Client: An aspartate on a helix, approached by two of a nanobody's loops, stands out at this site on a DUF2007 domain-containing protein from Spirochaetota.

The target sequence is: MKTIYSSAFQDDAVVLLSLLHSAGIEGAIMADKMHSMNPLFSFSSMGFDIIVPDEAEEDALALAKDYRERKIKNHP

The starting nanobody is: QVQLVESGGGLVRTGGSLRLSCAASGSSVRILSAKWYRQAPGLQREWIATILSKGYREYASSVEGRFTGSRENEETVYLYLNNLEPEDTAVYYCEVFDLSSLRSYWGQGTQVTVSS

Modelled complex:
Amino acid sequence: MKTIYSSAFQDDAVVLLSLLHSAGIEGAIMADKMHSMNPLFSFSSMGFDIIVPDEAEEDALALAKDYRERKIKNHP
Amino acid sequence: QVQLVESGGGLVRTGGSLRLSCAASGSSVRILSAKWYRQAPGLQREWIATILSKGYREYASSVEGRFTGSRENEETVYLYLNNLEPEDTAVYYCEVFDLSSLRSYWGQGTQVTVSS
Repeated sequence: MKTIYSSAFQDDAVVLLSLLHSAGIEGAIMADKMHSMNPLFSFSSMGFDIIVPDEAEEDALALAKDYRERKIKNHP
Repeated sequence: QVQLVESGGGLVRTGGSLRLSCAASGSSVRILSAKWYRQAPGLQREWIATILSKGYREYASSVEGRFTGSRENEETVYLYLNNLEPEDTAVYYCEVFDLSSLRSYWGQGTQVTVSS
């Protein structure tokens, strides 16, 4: 499993995950519930990582790249 | 707009082989992946294969070892059907994910008929 995308926002990760599934790439969101704040680790911190199988990494990265570029054009 | 055409179906005897193709056309088409499905009369549509651009291939257990997916280019995907049996008779569909539009598209299907 490889992390190919990270977002602070769950809805952002969910949208990309749905695109990955539409493309036939098995993916999952890993929420970091161990992110807690003392100065280095925050309990309020939420990271949403998308993981994919190793063999799908390159295709998933290509999709994530185009997704990010399209988001930037639509919400500069 | 992306347009899909499946082809390569037909009538074949048990033990025979066919090559299905799924060809996409349109401005700036870049197929990331193709999924193959089939639907026999009166049954639910069944996923049978997923083909990514970088060599990853996944097959349903019902066809693994007999069917092989491949890619010609960013616009065309093939599915090779070997050792066909009458239970493989179905309309075969491809669904592609186009990277340029970030959308999935379906073809209209191609009939495969396997006679005993």

Consultant: That is the target's Asp59, counting sequentially along each chain, without antibody numbering. The binder's CDR2 loop faces it and its acidic neighbours, CDR1 reaches the backbone of target Ala23, and CDR3 covers target Leu19, Leu63 and Arg70. All structures and binding effects here are computed, and none is measured at the bench. Each mutant is compared with its parent, the best design so far.

Client: What does S33N/Y56F do?

Consultant: Predicted binding is reduced. In CDR1, Asn33 keeps serine's hydrogen bond to the backbone of target Ala23, and in CDR2, Phe56 still rests against target Glu55. Binder Leu52 loses target Ile25, while binder Ser104 gains a bond to the backbone of target Ser22. Neither swap can be blamed alone.

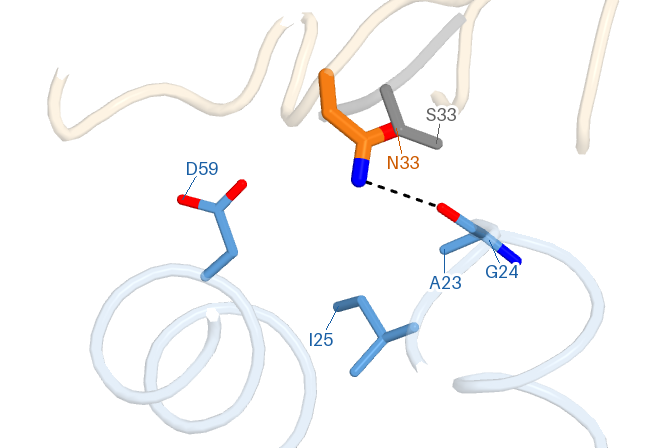
S33N near target Ala23, Gly24, Ile25 and Asp59, with the old side chain gray, the new one orange and target residues blue. Each close-up shows one of several predicted models, with close polar atoms joined by dashes; the description keeps to bonds found in a majority of the models.

Client: And L32M, in CDR1?

Consultant: It reduces predicted binding. Leu32 lies against target Asp59 and Leu63, whereas the mutant cannot be placed reliably. Flexible methionine may fill that space less snugly.

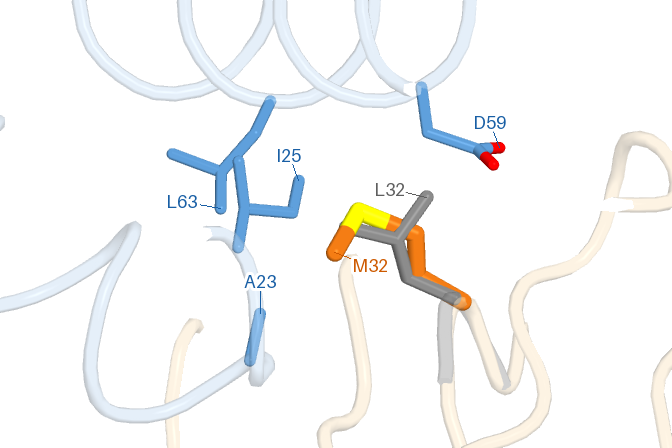
L32M beside target Ala23, Ile25, Asp59 and Leu63.

Client: What about F97T, in CDR3?

Consultant: Predicted binding is greatly reduced. The parent's ring spans target Leu19, Ser22, Ala23 and Leu63, and no dependable complex emerges without it. Small, polar threonine probably cannot cover this mostly hydrophobic patch.

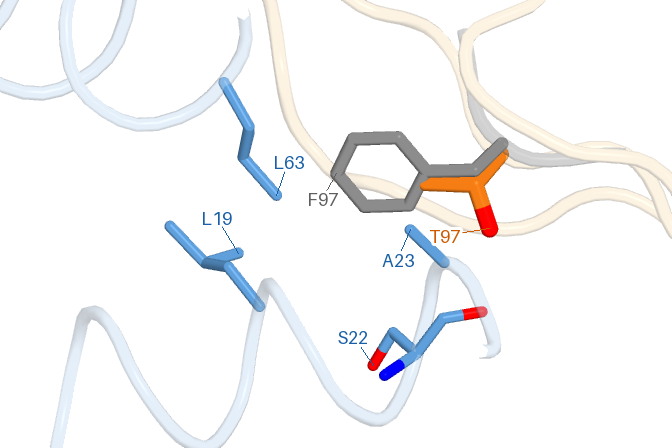
F97T laid onto the parent's pose, with target Leu19, Ser22, Ala23 and Leu63.

Client: How does S33M fare?

Consultant: It brings a large reduction in predicted binding, with an uncertain binding mode. Methionine lacks the hydroxyl that serine offers the backbone of target Ala23, and may be too bulky there.

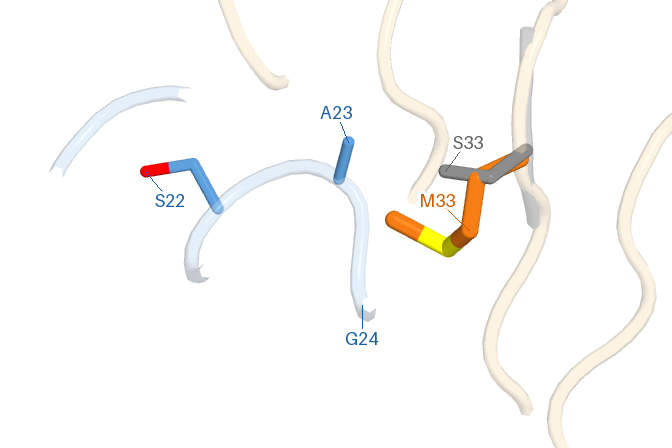
S33M near target Ser22, Ala23 and Gly24.

Client: What happens with F97Y?

Consultant: Predicted binding is reduced. The model offers no trustworthy arrangement, but the added hydroxyl may be costly to bury where phenylalanine meets target Leu19 and Leu63.

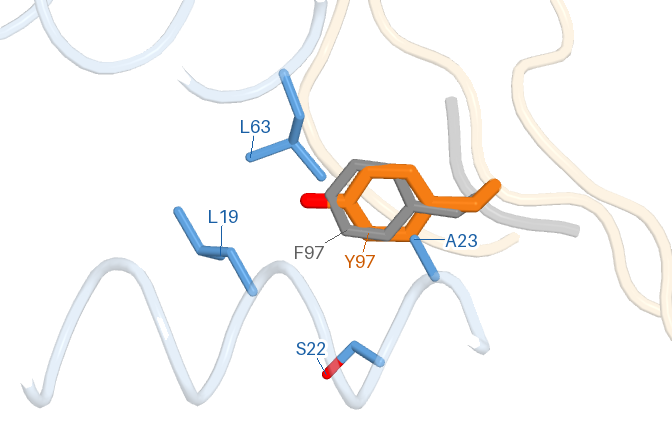
F97Y among target Leu19, Ser22, Ala23 and Leu63.

Client: And K54H, in CDR2?

Consultant: Predicted binding is improved, and this mutant becomes the parent. Like lysine, His54 touches target Glu58 and Asp59 and bonds to Asp59 through its backbone. It also adds a side-chain hydrogen bond to that aspartate, the likely source of the gain.

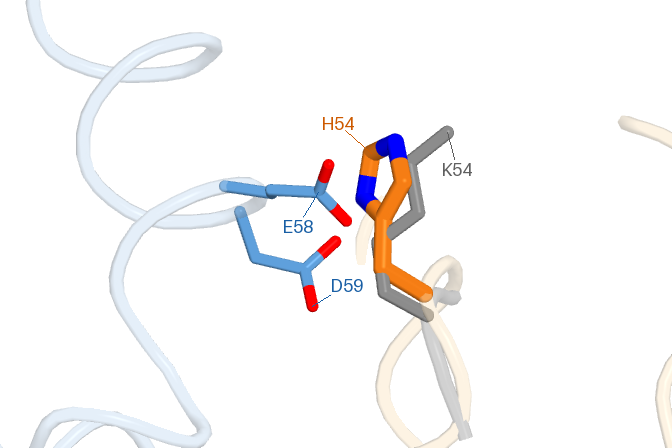
K54H beside target Glu58 and Asp59.

Client: What does L102E do in CDR3?

Consultant: It sharply reduces predicted binding. Leu102 leans on target Asp66 and Arg70, while the mutant has no reliable placement. Glutamate presumably gives up nonpolar contact and brings a like charge near that aspartate.

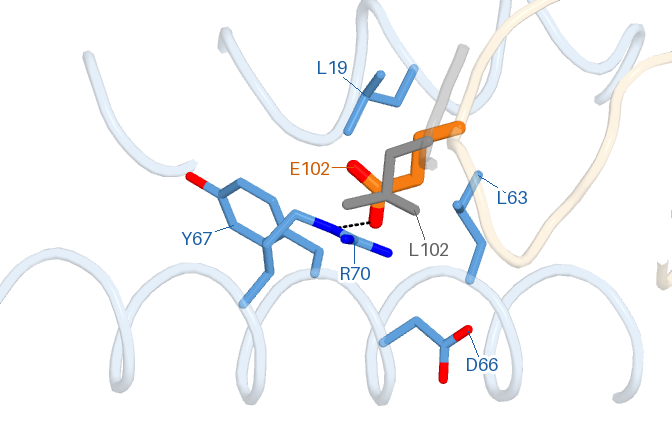
L102E with target Leu19, Leu63, Asp66, Tyr67 and Arg70.

Client: How about L52F/S53K, both in CDR2?

Consultant: Together they improve predicted binding, and both are carried forward. Phe52 keeps leucine's contacts with target Ile25 and Asp59 and trades Ala56 for Gly24. Lys53 retains the backbone bond to target Asp59 but loses serine's side-chain bond. A broader ring could help, as could positive charge near an acidic surface, but their contributions are not separated.

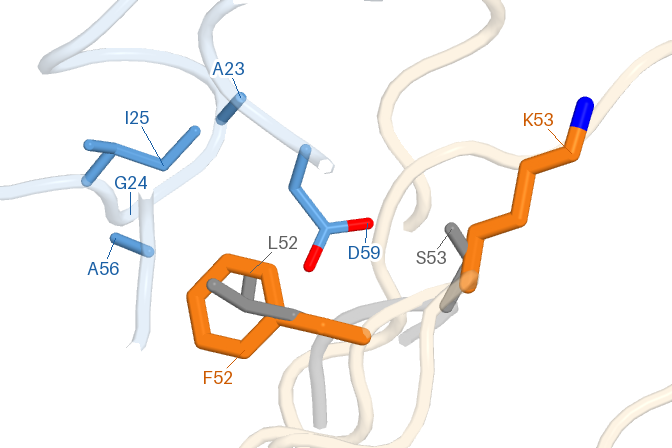
L52F/S53K near target Ala23, Gly24, Ile25, Ala56 and Asp59.

Client: And Y56N/F97S?

Consultant: Predicted binding is greatly reduced, with no credible complex. The binder gives up one ring against target Glu55 and another over the patch around target Leu19. The F97T result makes the second loss a suspect, though either swap could contribute.

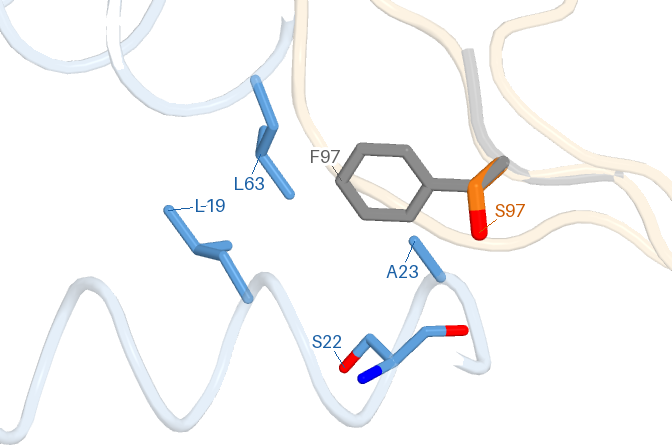
F97S laid onto the parent's pose, with target Leu19, Ser22, Ala23 and Leu63.

Client: What comes of Y56R?

Consultant: Improved predicted binding makes this the new parent. Tyrosine contacts target Glu55, and arginine reaches both that residue and target Ala56. Its length and positive charge plausibly suit this acidic stretch, although no salt bridge appears.

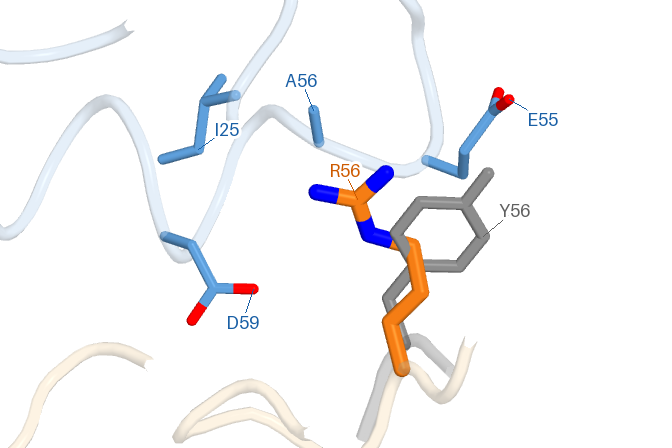
Y56R beside target Ile25, Glu55, Ala56 and Asp59.

Client: What about S104Q, in CDR3?

Consultant: Predicted binding is essentially unchanged, so the parent stays. Serine only grazes target Ser22, whereas glutamine rests against it and bonds to its backbone. Binder Arg56 loses target Ala56, perhaps offsetting that gain.

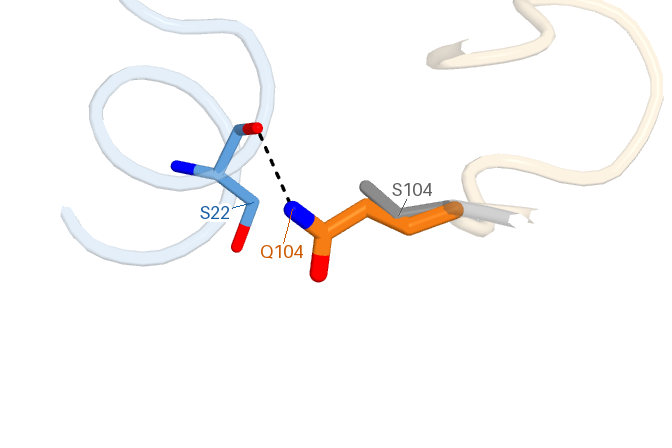
S104Q next to target Ser22.

Client: How does L32I fare?

Consultant: This swap reduces predicted binding. Isoleucine keeps the contact with target Asp59 but loses Leu63, suggesting that branching closer to the backbone spoils the reach.

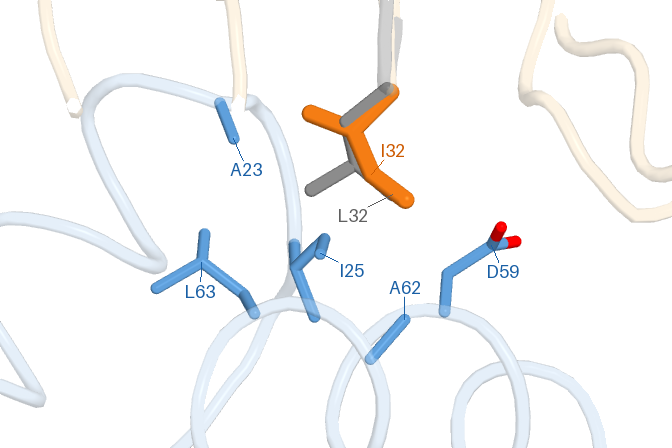
L32I with target Ala23, Ile25, Asp59, Ala62 and Leu63.

Client: And S33G?

Consultant: Predicted binding is strongly reduced. The bond to target Ala23 disappears, glycine makes no lasting contact, and binder Phe97 loses target Ser22. Since asparagine keeps the bond in a mutant that also falls short, serine's size may matter alongside its hydroxyl.

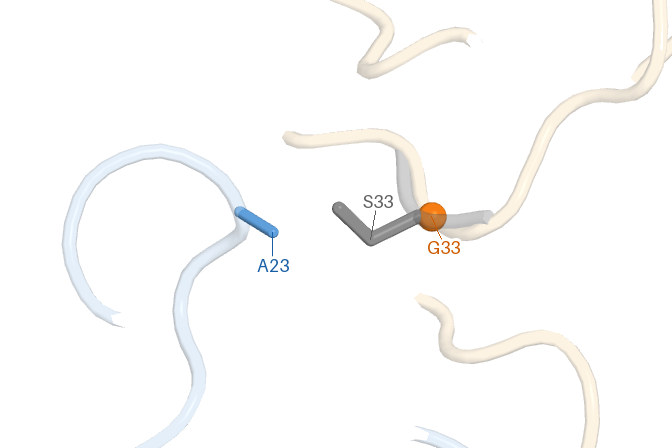
S33G next to target Ala23.

Client: What does L99I do in CDR3?

Consultant: Predicted binding is reduced. Both side chains meet target Ala62, Leu63 and Asp66, so the local contacts do not explain it. Binder Arg56 loses target Ala56 and binder Leu102 loses target Asp66, which may reflect a small shift across the interface.

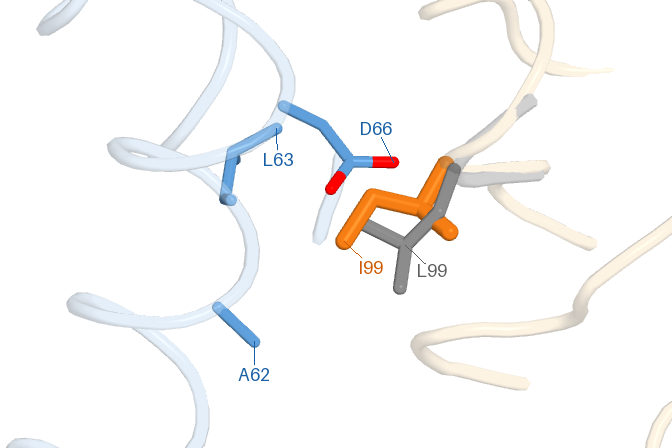
L99I beside target Ala62, Leu63 and Asp66.

Client: How about F52M/L102P?

Consultant: The pair greatly reduces predicted binding. Met52 keeps target Ile25 and Asp59 but loses Gly24. Where Leu102 in this parent touches target Leu19, Asp66, Tyr67 and Arg70, proline retains only Arg70. Binder Lys35 also loses its bond to target Ser22, and binder Arg56 loses its contacts. Proline may distort CDR3, but neither swap is isolated.

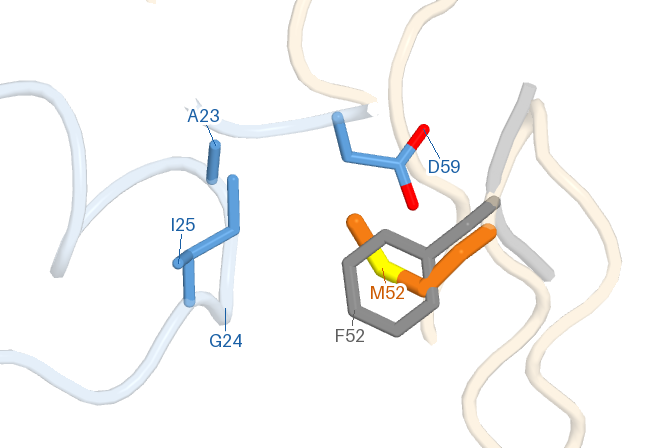
F52M near target Ala23, Gly24, Ile25 and Asp59.

Client: What happens with F97I/S104H?

Consultant: Predicted binding is much reduced, and the mutant's position on the target is unresolved. Binder Phe97 covers the hydrophobic patch while Ser104 merely brushes target Ser22, so losing the ring is the likelier cause, though the pair cannot establish that.

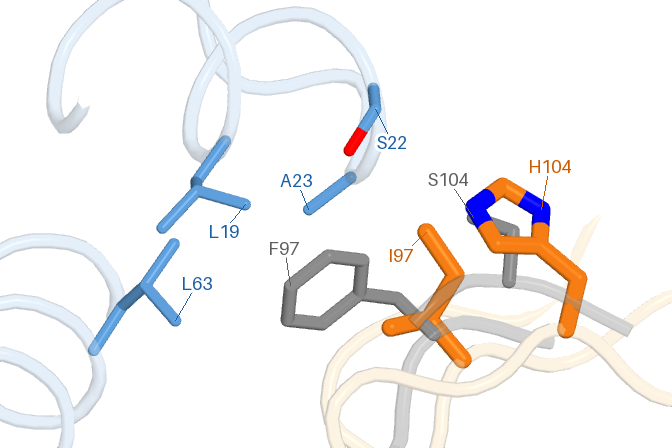
F97I/S104H with target Leu19, Ser22, Ala23 and Leu63.

Client: And S104T?

Consultant: It leaves predicted binding about the same and is not kept. Threonine makes fuller contact with target Ser22 than serine does, with no evident benefit.

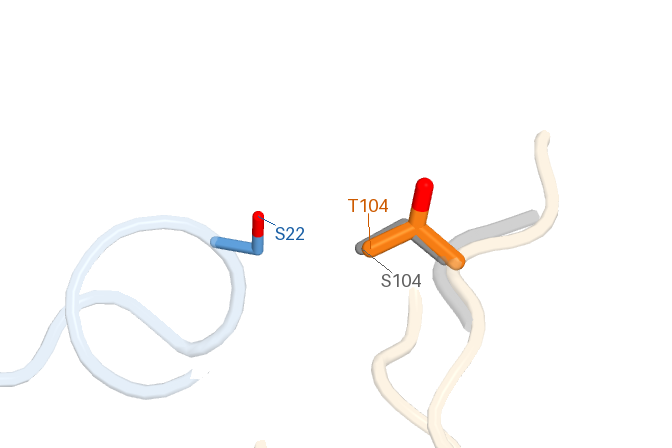
S104T next to target Ser22.

Client: What does F97I do alone?

Consultant: Predicted binding is greatly reduced, with no convincing complex, so this swap does the damage even without S104H. Isoleucine is hydrophobic but probably cannot match the flat ring's span from target Leu19 to Leu63.

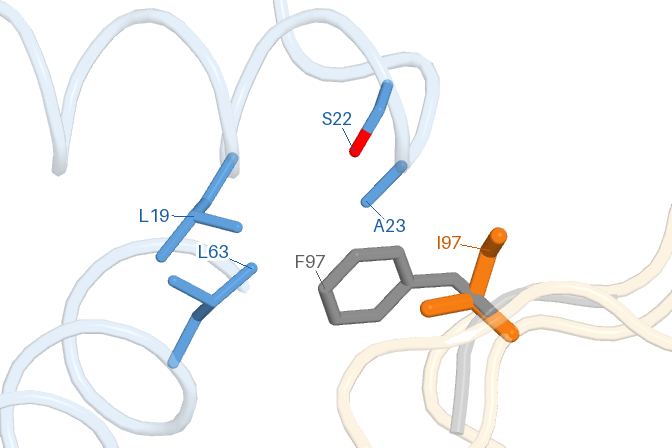
F97I among target Leu19, Ser22, Ala23 and Leu63.

Client: Which design comes out best overall?

Consultant: The one carrying L52F/S53K/K54H/Y56R, all in CDR2. Its predicted binding is greatly improved over the start, and its interface is modelled with confidence.

Its sequence is: QVQLVESGGGLVRTGGSLRLSCAASGSSVRILSAKWYRQAPGLQREWIATIFKHGRREYASSVEGRFTGSRENEETVYLYLNNLEPEDTAVYYCEVFDLSSLRSYWGQGTQVTVSS

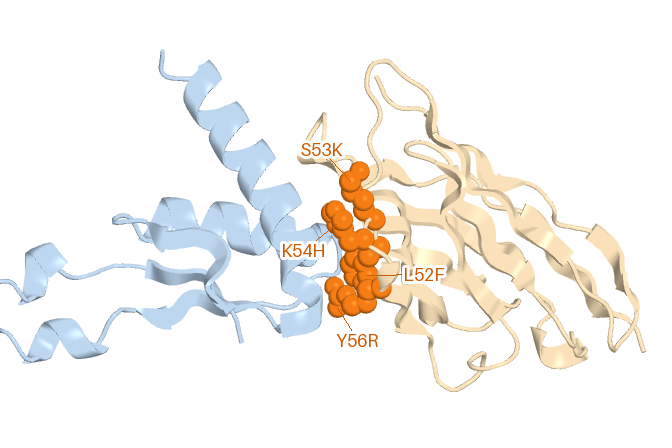
The whole final complex, with the target pale blue, the binder pale orange and side chains that differ from the start as orange spheres.

Client: So what does this target want from a binder?

Consultant: The predictions favor phenylalanine at binder position 97 over target Leu19, Ala23 and Leu63, supported by leucines at binder positions 32, 99 and 102. Shape seems to matter, since even similar side chains fall short at 32, 97 and 99. They also favor small, hydrogen-bonding Ser33 against the target backbone.

In CDR2, they favor His54 bonding to target Asp59, Arg56 against target Glu55 and Ala56, and Phe52 paired with Lys53. The modelled interface also includes a salt bridge from binder Arg30 to target Asp66, a bond from binder Lys35 to target Ser22, and backbone bonds from binder Ser100 and Ser101 to target Arg70, though no swap tests these.

The predictions argue against removing the ring at binder position 97, putting methionine or glycine at 33, or placing glutamate, and possibly proline, at 102. Extra contact at 104 brings no expected gain.